# Mutating a minibinder against a zinc- or iron-chelating domain-containing protein

The target was a zinc- or iron-chelating domain-containing protein.

Target sequence: MPRRCNSTRPAPSPRRGATLIAPMHPCLTCGACCAYFRVSFHWSEADPEQGGQVPIELTEPLRVHERVMRGTSATKPRCIALDADIGRYSRCTIHDRRPSVCAAVPASLEFGERSAQCDKSRLAHGLPLLLESDWVGVAEAERNPLP

Starting binder sequence: MKIYRIRNLLITAVPKSKKPKNFEEVPPSPEYNIEQIYIFLDGDEFLPGGLLDEIEKILKKFKGVKIEKDEESITAELSKEDFEKLLEILKKLQ

Predicted complex (target, then binder):
């Protein structure tokens, strides 16, 4: 750091030291959608005989053909699988076994388009909308569409 | 089962089962190549003209199809042949 900084910026912005850590996927510091929407899906996604991976004990019946993640069909929704401090830290405890609807909805601008669901849930939790700058440096391998 | 993504449609295709839909009984053998289609819509907040209604109209063109529709989804029983035709139709709705 120079002994005297004469730039119009008070902090040494050209230095990349503060960003040496690879930027995290924005959803890892969010959690809003998992605490906003009812997460419903076809019963077969919780049935191993059908190839379903969702842990059935974390779900409950919703309608004739549907199950829902526990906690998401409530007045103040929050998925039972969400381990989060909304806006600071977020982890789905069953990330590799998520219902298809959770894997199918990208975050806003993750693939160049806004997600109304992402935006609506973030606003409901008092979080700013995601911007293109939030995706700078996020590895492409971390952006996987539903197979 | 198999899951298909076509634009903002999410389609779960399963062999027909005699299992009660919300009970965890053992499903029967899928001796029939009949797909049970569950269509779940993504991003439906601004869907013009009721996208579920449009899909229902398409499904009704298949002979003898059983259709159950709710607020967020539509379920239908189709032969494998008719399901493949359905996928082609839906891919063209771009």
């Amino acid at each position: 750091m120079p002994r005297r900084c004469n730039s119009t910026r008070p902090a040494p912005s050209p230095r990349r030291g503060a960003t040496l850590i690879a930027p995290m996927h924005p959803c890892l510091t969010c959690g809003a959608c998992c605490a906003y929407f009812r997460v419903s899906f076809h019963w077969s996604e919780a049935d191993p005989e059908q190839g379903g991976q969702v842990p059935i004990e974390l779900t409950e019946p919703l309608r004739v053909h549907e199950r829902v993640m526990r906690g998401t069909s409530a007045t103040k929704p929050r998925c039972i699988a969400l381990d989060a401090d909304i806006g600071r830290y977020s982890r789905c405890t069953i990330h590799d076994r998520r219902p298809s609807v959770c894997a199918a909805v990208p975050a806003s601008l993750e693939f160049g388009e806004r997600s109304a669901q992402c935006d609506k849930s973030r606003l409901a939790h008092g979080l700013p909308l995601l911007l293109e700058s939030d995706w700078v440096g996020v590895a492409e391998a971390e952006r996987n569409p539903l197979p | 089962m198999k899951i298909y993504r076509i634009r903002n449609l999410l389609i779960t295709a399963v062999p027909k089962s005699k299992k009660p839909k919300n009970f965890e009984e053992v499903p029967p053998s899928p001796e029939y190549n009949i797909e049970q289609i569950y269509i779940f819509l993504d991003g439906d907040e601004f869907l013009p003209g009721g996208l579920l209604d449009e899909i229902e109209k398409i499904l009704k063109k298949f002979k003898g199809v059983k259709i159950e529709k709710d607020e967020e989804s539509i379920t239908a029983e189709l032969s494998k042949e008719d399901f493949e035709k359905l996928l082609e139709i839906l891919k063209k709705l771009q």

All structures and binding outcomes here were predicted by computation, and none was measured.

## Round 1

Given D to F at position 44, the binder was predicted to bind about as well as before. Neither side chain held a steady target contact from this loop position. The binder shifted and its F46 settled against target A116, to no evident benefit, so the start remained the working design.

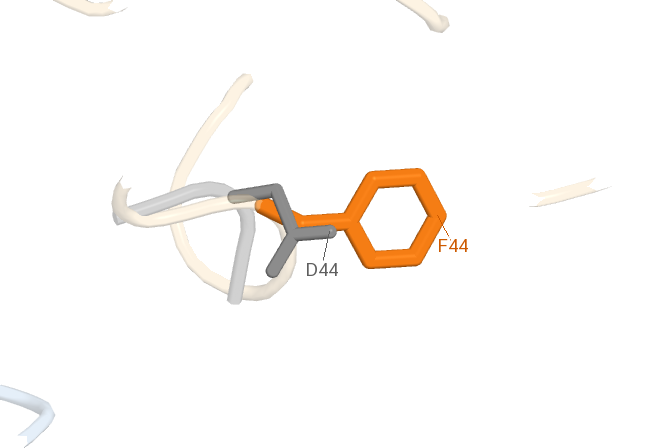
D to F at position 44, with the old side chain gray and the new one orange; target residues, blue in close-ups, are too distant to appear here. Each close-up shows one of several predicted models, with close polar atoms joined by dashes; the text counts only contacts that most of the models share.

## Round 2

P to L at position 27 with Y to Q at position 38 greatly weakened predicted binding. Binder P27 had no steady contact, whereas Y38, on strand 3, had rested against target F41, H42 and E66 and hydrogen-bonded to E66. Losing that aromatic ring was the likelier cause, but the mutations came together and the variant could not be placed reliably.

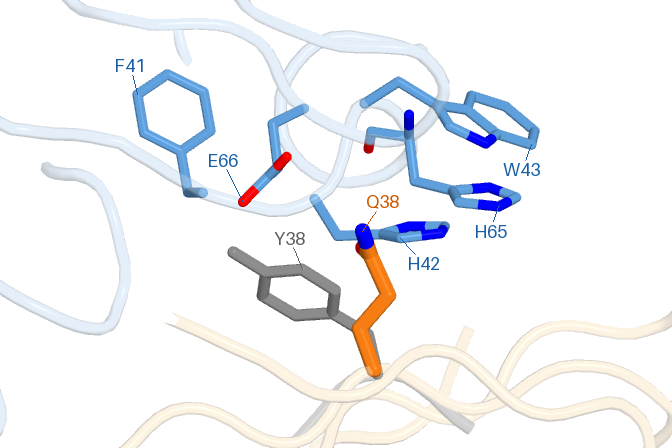
Y to Q at position 38, overlaid on the earlier pose, with target F41, H42, W43, H65 and E66.

## Round 3

The variant with S to L at position 17 and T to S at position 75 was modelled as binding less tightly than the working design. Binder S17 had no lasting partner, while T75, on strand 5, had leaned on target H65. Threonine's methyl group may have mattered, though two mutations and an uncertain pose left this unresolved.

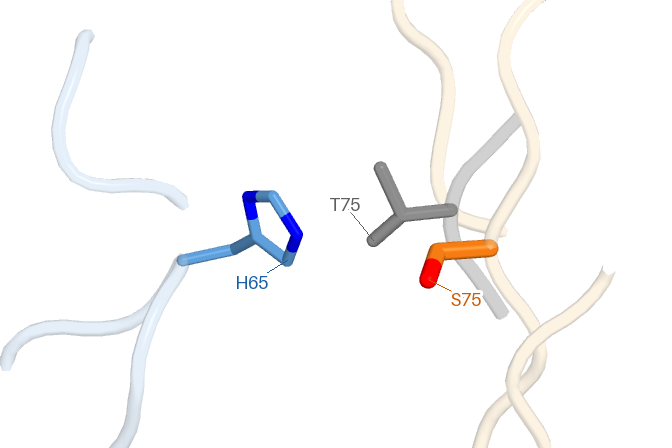
T to S at position 75, overlaid on the earlier pose, with target H65.

## Round 4

With F to Q at position 40, computed binding came out stronger. Phenylalanine on strand 3 had packed against target V101; glutamine hydrogen-bonded to the backbone of target S40. Its amide plausibly satisfied a polar group that the ring could not. Binder M1 also gained packing against target Q50, and the variant became the working design.

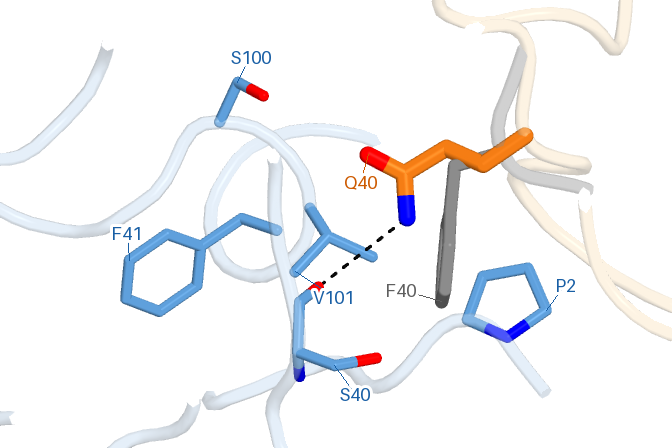
F to Q at position 40, with target S40, F41, S100 and V101.

## Round 5

D to F at position 44, tried on the new working design, was a predicted improvement. Aspartate had only grazed target K120, but phenylalanine nestled among target F37, V39, V101, C102 and V105, probably burying hydrophobic surface. Since the same mutation made no difference in round 1, its benefit apparently depended on binder Q40. It was kept.

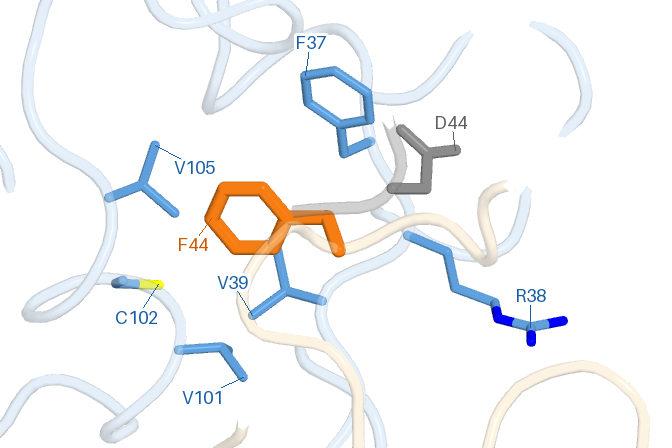
D to F at position 44, the old binder overlaid on the new pose, with target F37, V39, V101, C102 and V105.

## Round 6

Given L to T at position 47, the binder was expected to bind much as before. Neither loop residue engaged the target steadily, and binder Q40 lost its packing against target V101 without apparent cost. The mutation was not kept.

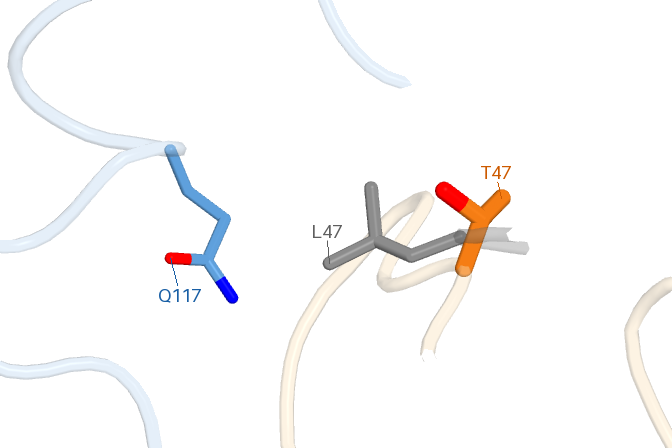
L to T at position 47, with target Q117.

## Round 7

M to H at position 1 with Y to D at position 38 sharply weakened predicted binding and left no trustworthy pose. Binder M1 had contacted target S44, E45 and Q50. Aspartate at 38 removed the ring and could have repelled target E66. This echoed round 2, although neither round isolated position 38.

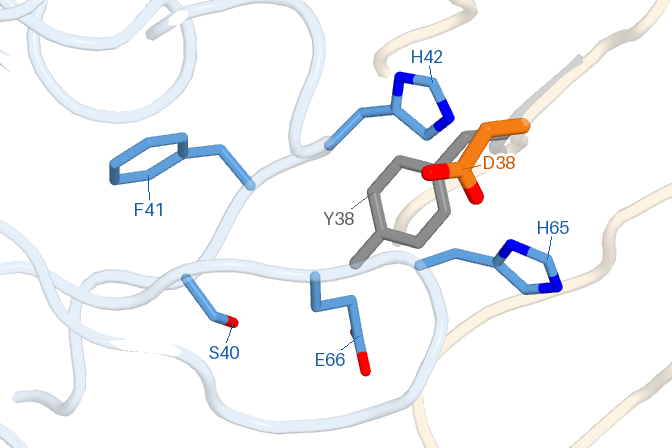
Y to D at position 38, overlaid on the earlier pose, with target F41, H42, H65 and E66.

## Round 8

The variant with M to R at position 1 was modelled as binding less tightly than the working design. Methionine had packed against target S44 and E45 and shared a backbone hydrogen bond with Q50; arginine kept only S44. Binder I3 also lost its packing, while R5 changed hydrogen-bond partners. New contacts from binder F46 apparently did not compensate.

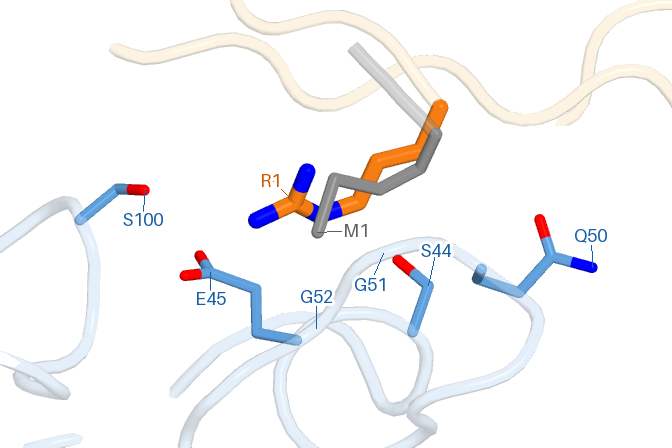
M to R at position 1, with target S44, E45 and Q50.

## Round 9

With M to L at position 1, computed binding came out about equal to that of the working design. Leucine lay against target S44 and Q50 and preserved the backbone bond to Q50, suggesting that another aliphatic side chain could serve here. Methionine stayed.

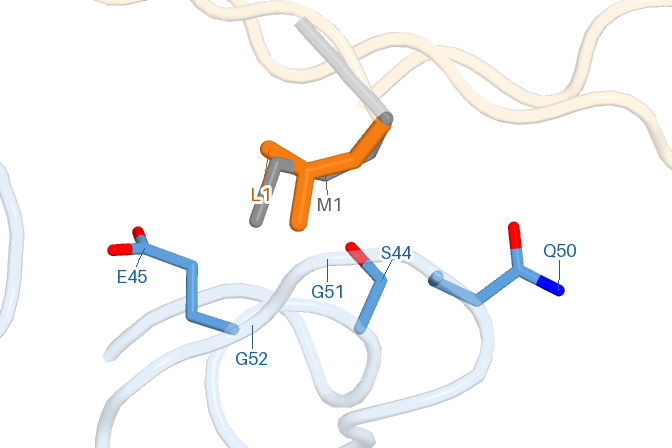
M to L at position 1, with target S44, E45 and Q50.

## Round 10

M to Q at position 1 with V to S at position 14 was a large predicted regression. Glutamine only brushed the target and lacked the backbone bond to its Q50. Valine on strand 2 had packed against target H42, W43 and Q50, whereas serine scarcely reached H42. The binder also shifted. Either loss of a nonpolar side chain could have contributed.

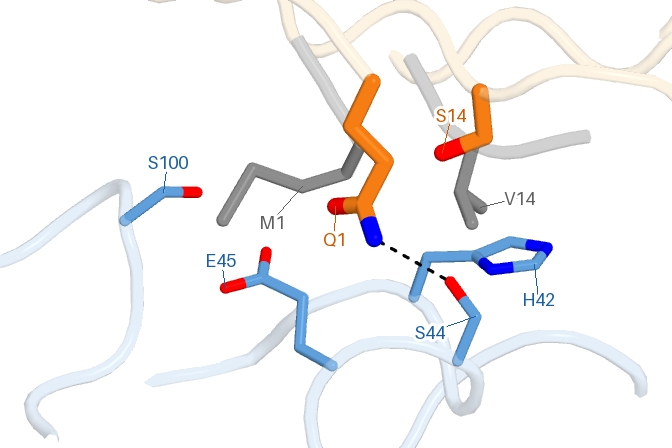
M to Q at position 1 and V to S at position 14, the old binder overlaid on the new pose, with target H42, S44, E45 and S100.

## Round 11

Given E to I at position 45, the binder was predicted to bind better. Glutamate had packed against target F37 and formed a salt bridge with K120, while isoleucine merely skimmed target Q117. The gain may have been indirect: binder G43 made a backbone hydrogen bond with target V101, and binder F46 took up contact with target F37. Binder R5 also moved its hydrogen bond from target A104 to S100, though binder I3 lost its packing. The mutation was carried forward.

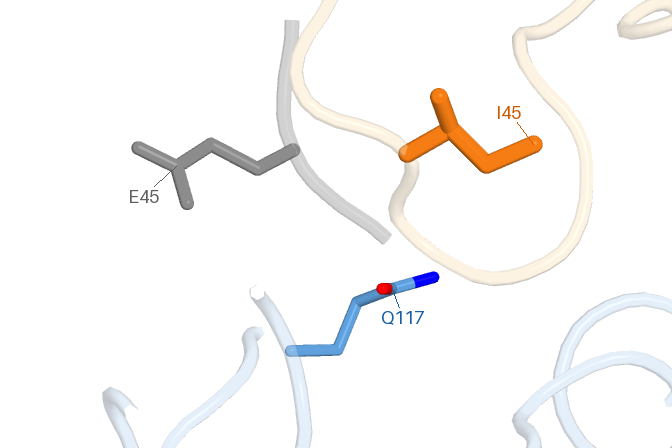
E to I at position 45, the old binder overlaid on the new pose, with target Q117.

## Round 12

M to R at position 1, made in the updated working design, greatly weakened predicted binding. Arginine lay against target S44 and Q50 and hydrogen-bonded to the G51 backbone. As in round 8, however, it gave up packing against target E45 and the backbone bond to Q50, which probably mattered more.

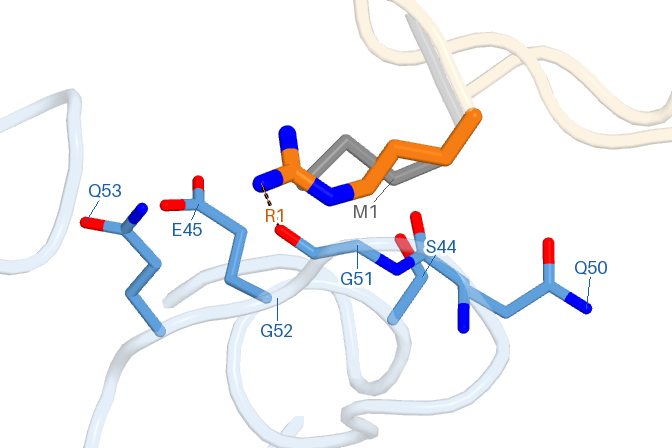
M to R at position 1, with target S44, E45, Q50 and G51.

## Round 13

The variant with D to Y at position 42 was modelled as binding less tightly than the working design. Both residues touched target A104, but binder G43 lost its bond to target V101, and binder F44 lost target V39. The bulky ring may have disturbed the loop, outweighing contacts gained elsewhere.

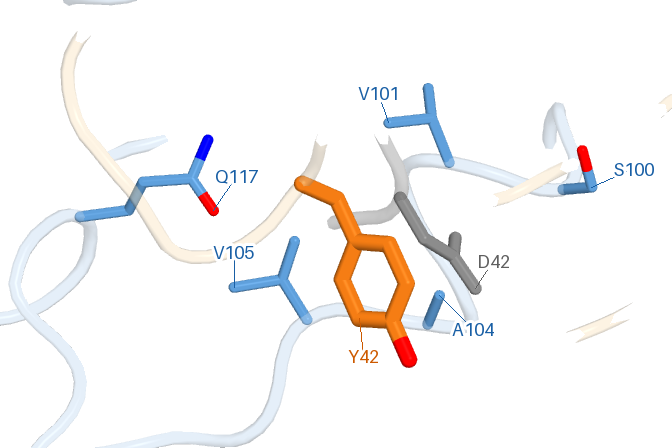
D to Y at position 42, with target V101, A104, V105 and Q117.

## Round 14

With G to I at position 43, computed binding came out far weaker. Glycine's backbone had hydrogen-bonded to target V101 and Q117; isoleucine replaced those bonds with packing against V39 and V101. The binder shifted, and its Q36 lost contacts with target W43 and H65. The loop probably needed glycine's small size or backbone freedom.

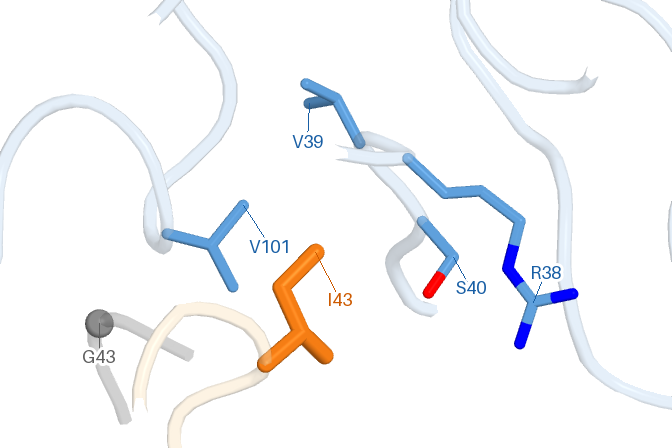
G to I at position 43, the old binder overlaid on the new pose, with target R38, V39, S40 and V101.

## Round 15

L to G at position 41 with D to E at position 70 was a predicted improvement. Position 41 hardly touched target V101 before or after. On strand 4, glutamate kept the salt bridge to target R63, added packing against it, and no longer sat close to the like-charged target E66. Binder E68 also gained a hydrogen bond to target H65. The longer acid may have eased repulsion, but neither mutation was tested alone. Both were kept.

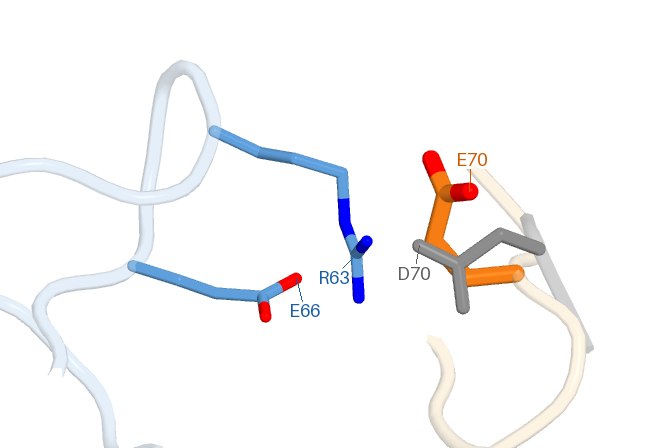
D to E at position 70, with target R63 and E66.

## Round 16

Given I to H at position 3 and F to W at position 44, the binder was expected to bind far worse. Histidine kept isoleucine's contact with target S100 and added E45. Tryptophan reached target R38 and Q117 but lost C102 and V105, and binder G43 lost its bond to target V101. The larger ring perhaps fitted poorly, though histidine could have shared the blame.

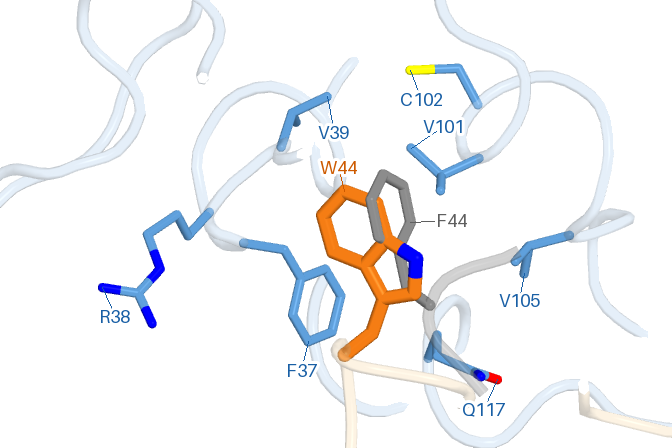
F to W at position 44, with target F37, R38, V39, V101, C102, V105 and Q117.

## Round 17

Q to L at position 36 weakened predicted binding. Glutamine on strand 3 had hydrogen-bonded to target H42, W43 and H65. Leucine's side chain could form no such bonds and found no steady contact, which likely explained the loss.

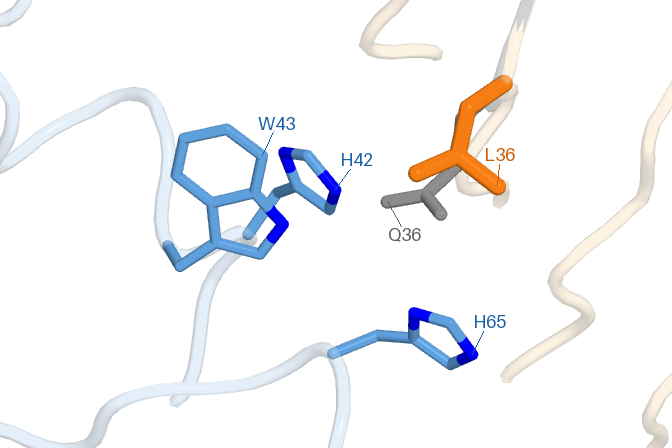
Q to L at position 36, with target H42, W43 and H65.

## The best design

The working design from round 15 was the best overall, with predicted binding far better than the start's. It carried F to Q at position 40, L to G at position 41, D to F at position 44, E to I at position 45 and D to E at position 70.

Final sequence: MKIYRIRNLLITAVPKSKKPKNFEEVPPSPEYNIEQIYIQGDGFIFLPGGLLDEIEKILKKFKGVKIEKEEESITAELSKEDFEKLLEILKKLQ

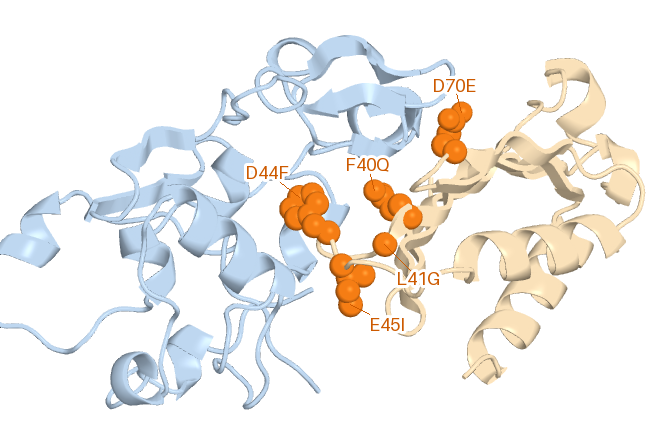
The final complex, with the target pale blue, the binder pale orange and side chains that differ from the start as orange spheres.

## What the predictions favored

Along binder strand 3, the predictions favored tyrosine at 38, against target F41, H42 and E66, flanked by hydrogen-bonding glutamines at 36 and 40. In the following loop they favored glycine at 43 and, with Q40 present, phenylalanine at 44 on the hydrophobic patch around target V39 and V101. Isoleucine at 45 was preferred to a salt-bridging glutamate. Elsewhere, methionine or leucine suited binder position 1, and glutamate at 70, facing target R63, was favored together with glycine at 41.

The predictions argued against arginine at binder position 1, leucine at 36 and bulky residues at 42 or 43. Less certainly, because the mutations came in pairs, they also argued against replacing binder Y38, shrinking V14 or T75 to serine, and enlarging F44 to tryptophan.